# Designing a minibinder against ribosomal protein bL25

A loop histidine, able both to stack against rings and to form hydrogen bonds, marks the site on the target, large ribosomal subunit protein bL25 from the Bacteroidota/Chlorobiota group. The site also includes strands bearing nonpolar side chains and a stretch rich in serine and glutamine.

Target sequence: MSEIVLKVKRREVGKTAAKQLRKKGLIPGVFYTKDVKAIPIVTEFKPLKPIVHTTETKIVRLQIEGEDKEYRCILKDVQIDPIRDTISHFDLYGIHEGTRLTIEVPIVLKGQAIGVREGGTLQQSLSKVKVKCLPDKIPSHFEIDISNLKIGKAIHISDIQSEGIEFELSPETVIVACLAPRVSGR

Starting binder, 70 residues: ESPYDRFLDQQAEIYARQYKRELPQYSFDRIRAATRRLIERNFLYLMFKGNERSFYRRILRKLKRIFRRQ

Modelled complex:
């Protein structure tokens, strides 16, 4: 599991204050834990980019300007401005060792399906999955080898073998399937 | 070849094969290249906001706008 430093400043709360920060090109956020009330924070996009634009789960070492304490946290949520396609807000959740947390982990496919070479079409239903685990069990991502995926077959949550990880979706949930080619019949 | 680039390539391939059926007048390679750029540009939407079906429609809408301008 890789870690990355994020330096932030505290900010004023409220819609007007947040709007003014976004006008200056800054991104408002919040940091919280089960034991710590929300701390309103702000940062620039450039330091935030490697945390959000990745298929790898990262632990954030949060450093708040003017404070000596460092927090270990994860990116919990991102809000997107649908008009500008920019980040409007982000949530960081503090990690406590020995306490399970819920995290969304990317699913990355590996290989080329036999079914596709034979004319089938892939349909990927999940590109990410929520899991509950201890911090030391957080996977960077799930990699699924689809090389042996034939037409009419699917890969399910139950096909992922990960010790110490609880999936929030049922084991029967489809991740990716190879569908038969469409046939025009009358 | 980073996991991120592999993810973009795989997603672009999957989506572009479906989009080719909706945009048969354009070559697959043009569709895939544009789709890859759009997925990358909208990566956060895929990961944090929509489901796979809403993302499919979002990218298709943007793809049609790009090709209409050409």
């Amino acid at each position: 599991m890789s870690e990355i430093v994020l330096k932030v400043k505290r900010r004023e709360v409220g819609k007007t204050a947040a709007k003014q920060l976004r006008k200056k090109g800054l991104i408002p956020g919040v940091f919280y834990t089960k034991d710590v009330k929300a701390i309103p924070i702000v940062t620039e996009f450039k330091p935030l980019k490697p945390i959000v634009h990745t298929t790898e789960t990262k632990i954030v070492r949060l450093q708040i300007e003017g404070e000596d304490k460092e927090y270990r946290c994860i990116l919990k949520d991102v809000q997107i401005d649908p008009i500008r396609d920019t980040i409007s807000h982000f949530d960081l959740y503090g990690i406590h060792e020995g306490t399970r947390l819920t995290i969304e982990v990317p699913i990355v496919l590996k290989g080329q399906a036999i079914g596709v070479r034979e004319g089938g079409t892939l349909q990927q239903s999940l590109s990410k999955v929520k899991v509950k685990c201890l911090p030391d069990k957080i996977p960077s991502h799930f990699e699924i080898d689809i090389s042996n995926l034939k037409i009419g077959k699917a890969i399910h949550i139950s096909d992922i073998q990960s010790e110490g990880i609880e999936f929030e979706l049922s084991p029967e949930t489809v991740i990716v399937a190879c569908l038969a080619p469409r046939v025009s019949g009358r | 070849e980073s996991p991120y680039d592999r993810f973009l390539d795989q997603q672009a391939e999957i989506y572009a094969r479906q989009y080719k059926r909706e945009l048969p007048q354009y070559s697959f390679d043009r569709i895939r290249a544009a789709t890859r750029r759009l997925i990358e540009r909208n990566f956060l939407y895929l990961m944090f906001k929509g489901n796979e079906r809403s993302f499919y429609r979002r990218i298709l809408r943007k793809l049609k706008r790009i090709f209409r301008r050409q």

All structures and binding outcomes described here come from computation, and none has been measured.

The histidine is target His53, and binder Tyr4, Phe43 and Leu44 gather around it. The binder's first helix runs past target Val108 and Leu109, its second meets target Leu75 and Val78, and its third reaches target Ser127 and Asp85. Each variant is made from, and compared with, the incumbent, the best design so far.

1. R6Q replaces a first-helix arginine that forms a salt bridge with target Glu143. Predicted affinity is about the same, and the starting design stays. The glutamine rests against target Val108 and Lys110, which may make up for the lost charge pair.

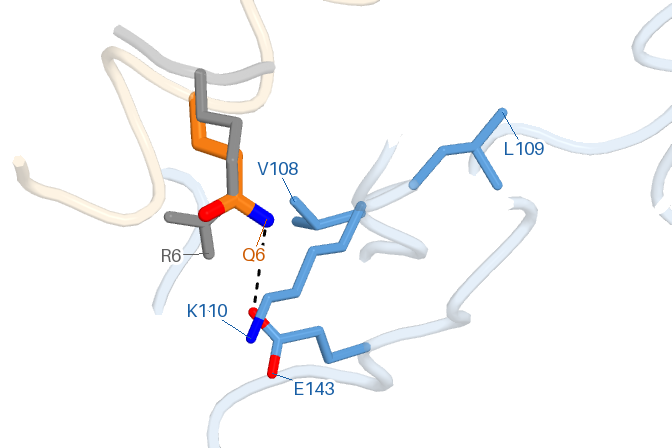
R6Q, with the old side chain gray, the new one orange, and target Val108, Leu109, Lys110 and Glu143 blue. Here and below, any dashes link polar atoms that lie close in one sampled model; some don't hold up in repeat predictions, and the text doesn't count them.

2. R6M removes the same salt bridge, while L46F changes a second-helix residue whose backbone hydrogen-bonds to target Lys128. Computed binding hardly moves, so neither is kept. Methionine lies against target Val108 and Lys110. Phenylalanine retains the backbone bond and meets target Ser127, but binder Phe7 loses that serine, suggesting an even trade.

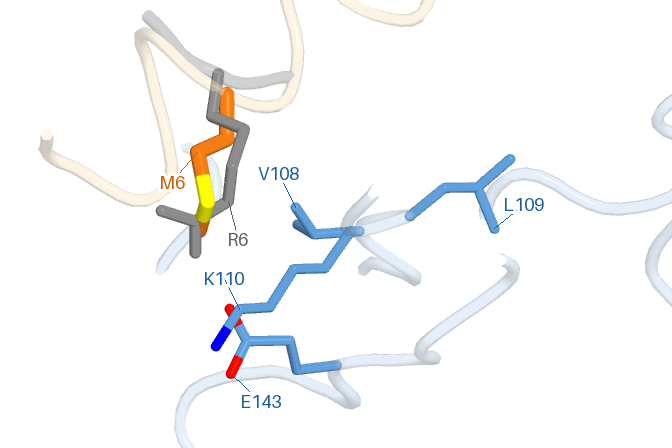
R6M beside target Val108, Leu109, Lys110 and Glu143.

3. E40P puts proline in the second helix, where glutamate only grazes target His53. The calculation has no real preference, and the incumbent stands. The proline sits at the fringe of target Asp85 and the binder shifts, bringing its Asn42 to target His53 and Ile80 while its Arg6 loses the salt bridge. These changes seem to cancel.

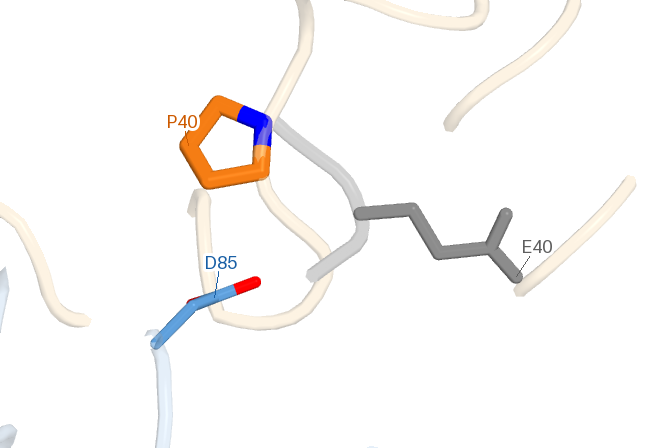
E40P near target Asp85.

4. R6Y exchanges the arginine paired with target Glu143 for an aromatic ring. The predicted effect is neutral, and the mutation is dropped. Tyrosine leans on target Lys110. With such different side chains tolerated here, the salt bridge appears dispensable.

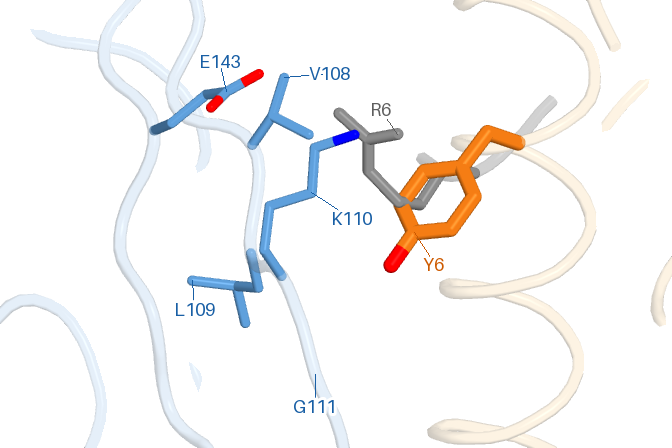
R6Y with target Val108 through Gly111 and Glu143.

5. R58E reverses the charge of a third-helix residue that pairs with target Asp85. Predicted binding is essentially unchanged, so arginine remains. The glutamate finds no lasting partner, but the binder's first helix gains contacts with target Leu109 and Gln124, perhaps offsetting the loss.

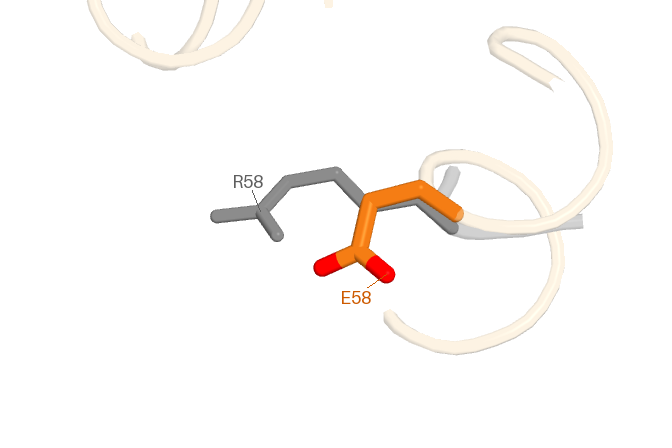
R58E, with the old binder laid onto the new pose and no target residue near enough to draw.

6. R6V removes the bridge to target Glu143, and F43I replaces a second-helix ring lying across target His53, Thr54 and Thr55. Computed binding goes down, and both are discarded. Valine touches target Val108, while isoleucine keeps His53 and Thr55 but misses Thr54. Given the tolerance at binder position 6, losing the broad ring is the likelier cause, although neither mutation is tested alone.

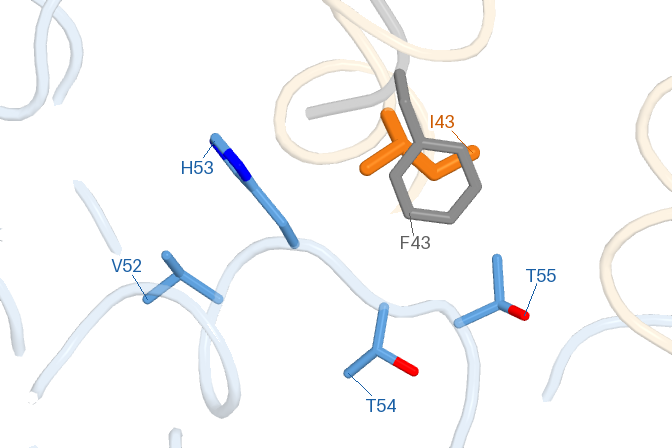
F43I against target Val52, His53, Thr54 and Thr55.

7. F48Y adds a hydroxyl to a second-helix ring resting on target Leu75 and Val78. Alongside it, E52R replaces a third-helix glutamate that touches target Ser125 and Leu126 and hydrogen-bonds to Ser127. Predicted affinity is higher, and this variant becomes the incumbent. Tyrosine keeps the old contacts, adds target Val52 and Ile80, and hydrogen-bonds to the Val52 backbone. Arginine stretches along target Gln124 through Ser127, still bonding to the latter. Either the added hydroxyl or the longer reach could be responsible, or both.

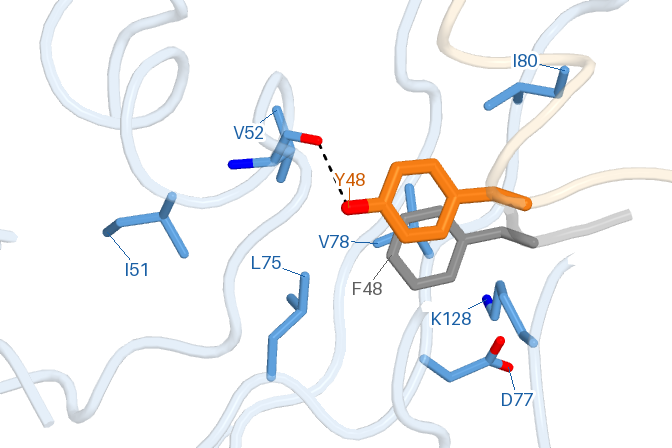
F48Y among target residues including Val52, Leu75, Val78 and Ile80.

8. K49G removes the side chain of a binder loop lysine that just brushes target Ile80. The calculation favors the change, which is carried forward. Glycine has equally little contact with Ile80, though binder Arg17 now meets target Val116. The local contacts do not explain the gain; glycine's backbone freedom may ease the turn between the second and third helices.

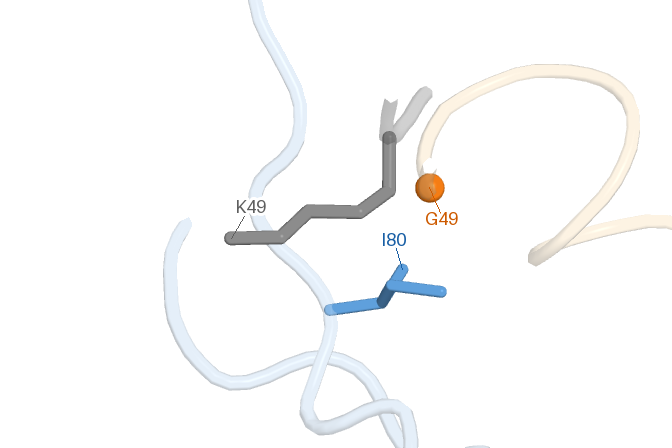
K49G near target Ile80.

9. F43Y puts a hydroxyl on the ring covering target His53, Thr54 and Thr55. Computed binding stays about level, and phenylalanine is retained. Tyrosine covers the same residues and hydrogen-bonds to the Thr54 backbone. However, the pose shifts and binder Gln10 loses target Leu109 and Gly111, so the new bond may come at a cost elsewhere.

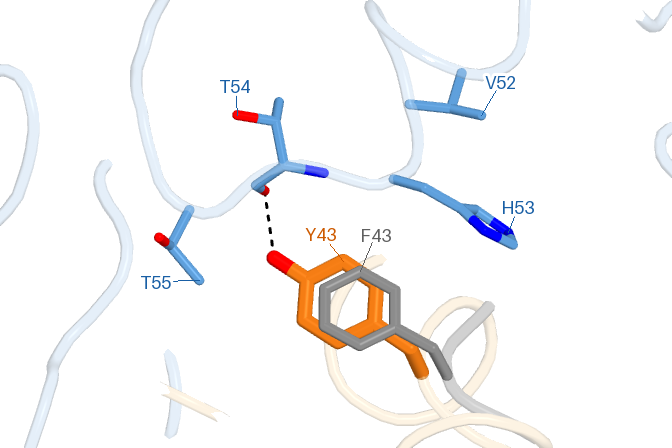
F43Y against target Val52, His53, Thr54 and Thr55.

10. Q18L replaces a first-helix glutamine that hydrogen-bonds to the backbone of target Leu122. There is little change in predicted affinity, and the incumbent stays. Leucine cannot make that bond and only skims target Thr121 and Leu122, which suggests the bond contributes little.

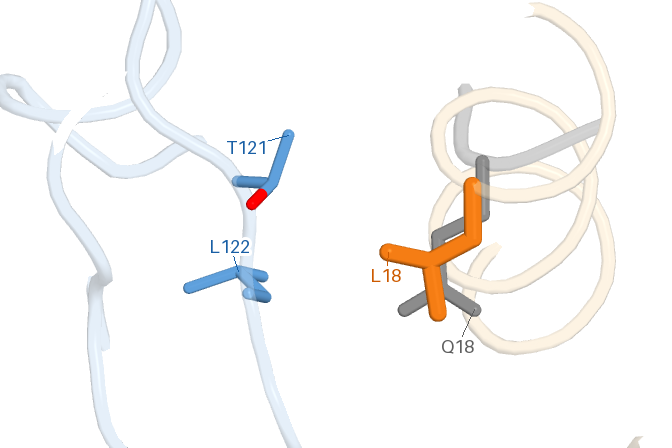
Q18L beside target Thr121 and Leu122.

11. Q10N shortens a first-helix side chain that lies against target Leu109 and bonds to the Gly111 backbone. The predicted effect is negligible, so glutamine stays. Asparagine bonds to the backbone of target Leu109 instead, apparently an adequate partner for the shorter amide.

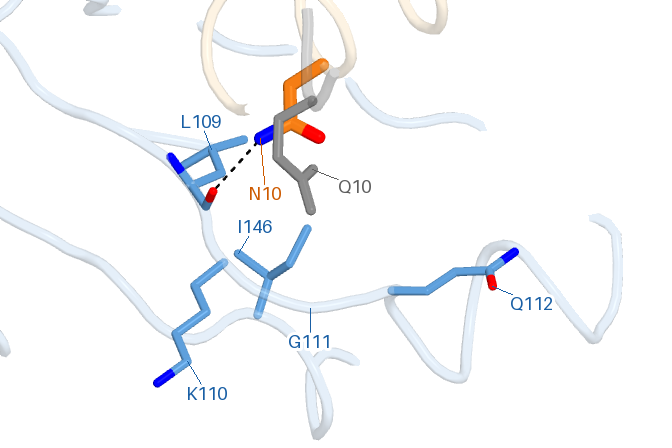
Q10N with target Leu109 through Gln112 and Ile146.

12. E13N alters a first-helix residue in faint contact with target Gln112, and M47W enlarges a second-helix residue whose backbone bonds to target Lys128. The pair is neither favored nor disfavored by the calculation and is set aside. Asparagine has no stable contact. Tryptophan keeps the backbone bond and spreads over target Thr55, Pro106, Ser127 and Lys128, but binder Gln18 and Arg21 lose hydrogen bonds, possibly cancelling any benefit.

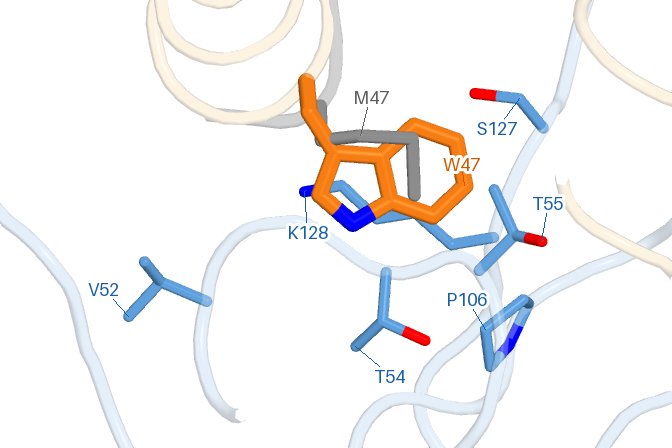
M47W among target residues including Thr55, Pro106, Ser127 and Lys128.

13. R52D substitutes aspartate for the arginine that lies along target Gln124 and Ser125 and hydrogen-bonds to Gln124 and Ser127. Predicted binding is far weaker, and arginine is kept. Aspartate scarcely reaches this stretch, and binder Met47 loses its backbone bond to target Lys128. Since the original glutamate could bond to Ser127, short reach probably matters here, beyond any effect of negative charge.

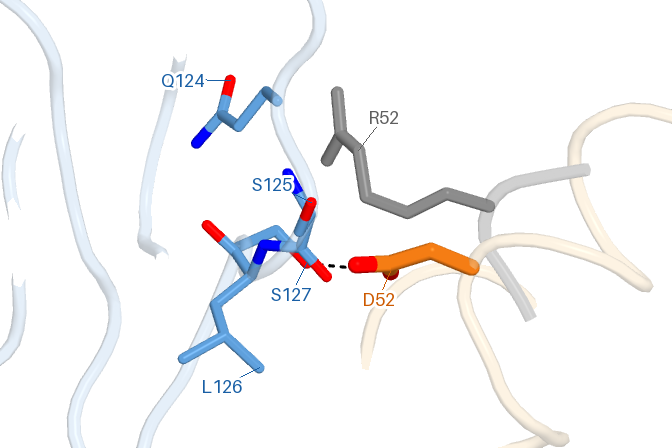
R52D beside target Gln124, Ser125, Leu126 and Ser127.

14. F43T replaces the ring over target His53, Thr54 and Thr55, while R52Y replaces the arginine bonded to target Gln124 and Ser127. Computed binding goes down sharply, and neither is adopted. Threonine holds only His53. Tyrosine lies along target Leu122 through Gln124, bonding to the Leu122 backbone but leaving Ser127. Both losses plausibly hurt, though their shares cannot be separated.

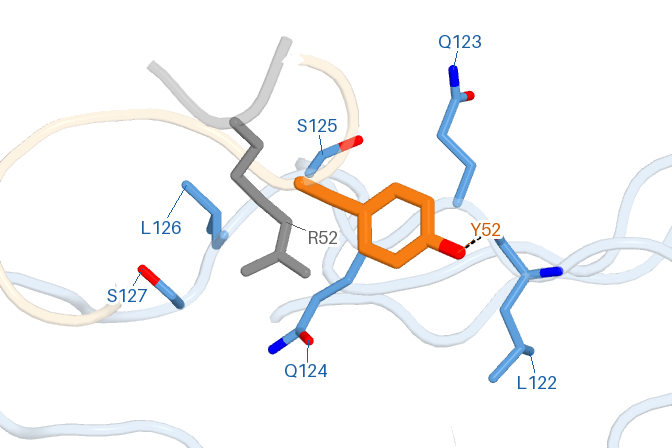
R52Y along target Leu122 through Ser127.

15. P3L changes a proline that touches target His141 from the start of the first helix. The predicted effect is positive, making this the incumbent. Leucine keeps His141 and also reaches target Glu56 and Val108, so it probably buries more nonpolar surface.

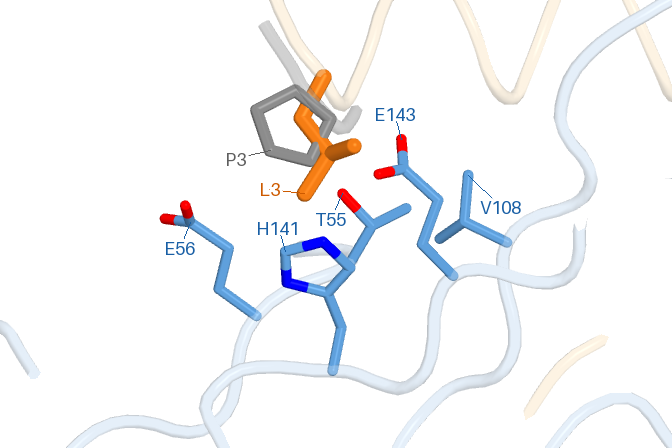
P3L among target Thr55, Glu56, Val108, His141 and Glu143.

16. R58Y replaces an arginine that, in the incumbent, hydrogen-bonds to the backbone of target Pro82. Predicted affinity holds roughly steady, and the mutation is not kept. Tyrosine bonds to the same backbone. Taken with the earlier glutamate result, this suggests the position is undemanding.

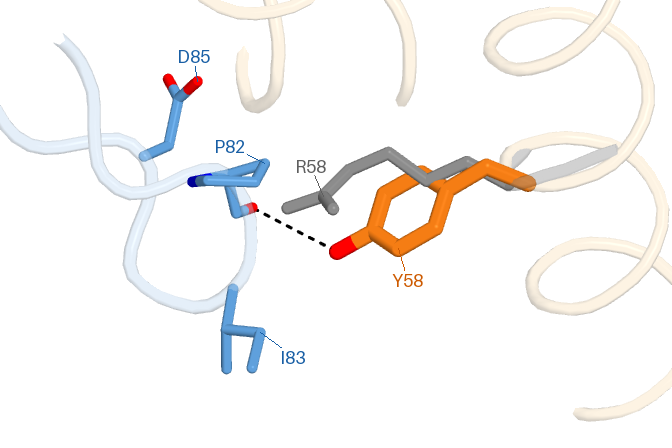
R58Y near target Pro82, Ile83 and Asp85.

The best design overall is variant 15, which carries P3L, F48Y, K49G and E52R. Its predicted binding is far stronger than that of the starting design.

Final sequence: ESLYDRFLDQQAEIYARQYKRELPQYSFDRIRAATRRLIERNFLYLMYGGNRRSFYRRILRKLKRIFRRQ

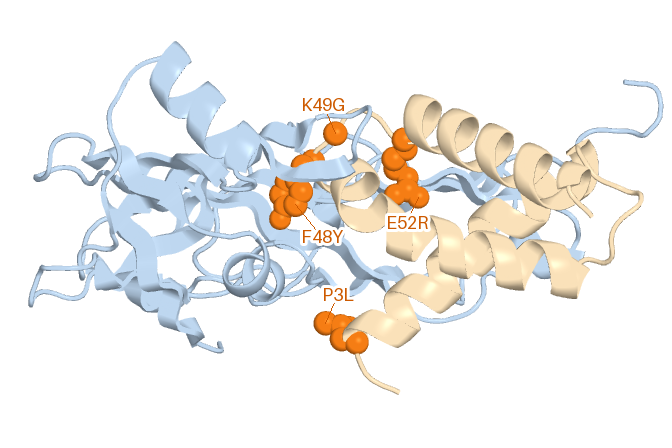
The final complex, with the target pale blue, the binder pale orange and the side chains that differ from the start as orange spheres.

Against this target, the predictions favor an aromatic ring at binder position 43 to cover the target's His53 loop, with phenylalanine and tyrosine faring alike. They favor arginine at binder position 52, long enough to hydrogen-bond to both target Gln124 and Ser127, together with tyrosine at 48, which meets target Leu75 and Val78 and bonds to the Val52 backbone. Leucine suits binder position 3, and glycine suits the loop at 49. Binder Phe7, Ile14, Leu44 and Tyr45 supply further nonpolar contact, though none is varied.

The substitutions tried at binder positions 10, 18 and 58, and most at 6, leave computed binding about the same, even when a salt bridge disappears. What the predictions advise against is a short acidic residue at binder position 52 and, on the evidence of paired mutations only, a smaller nonaromatic one at 43.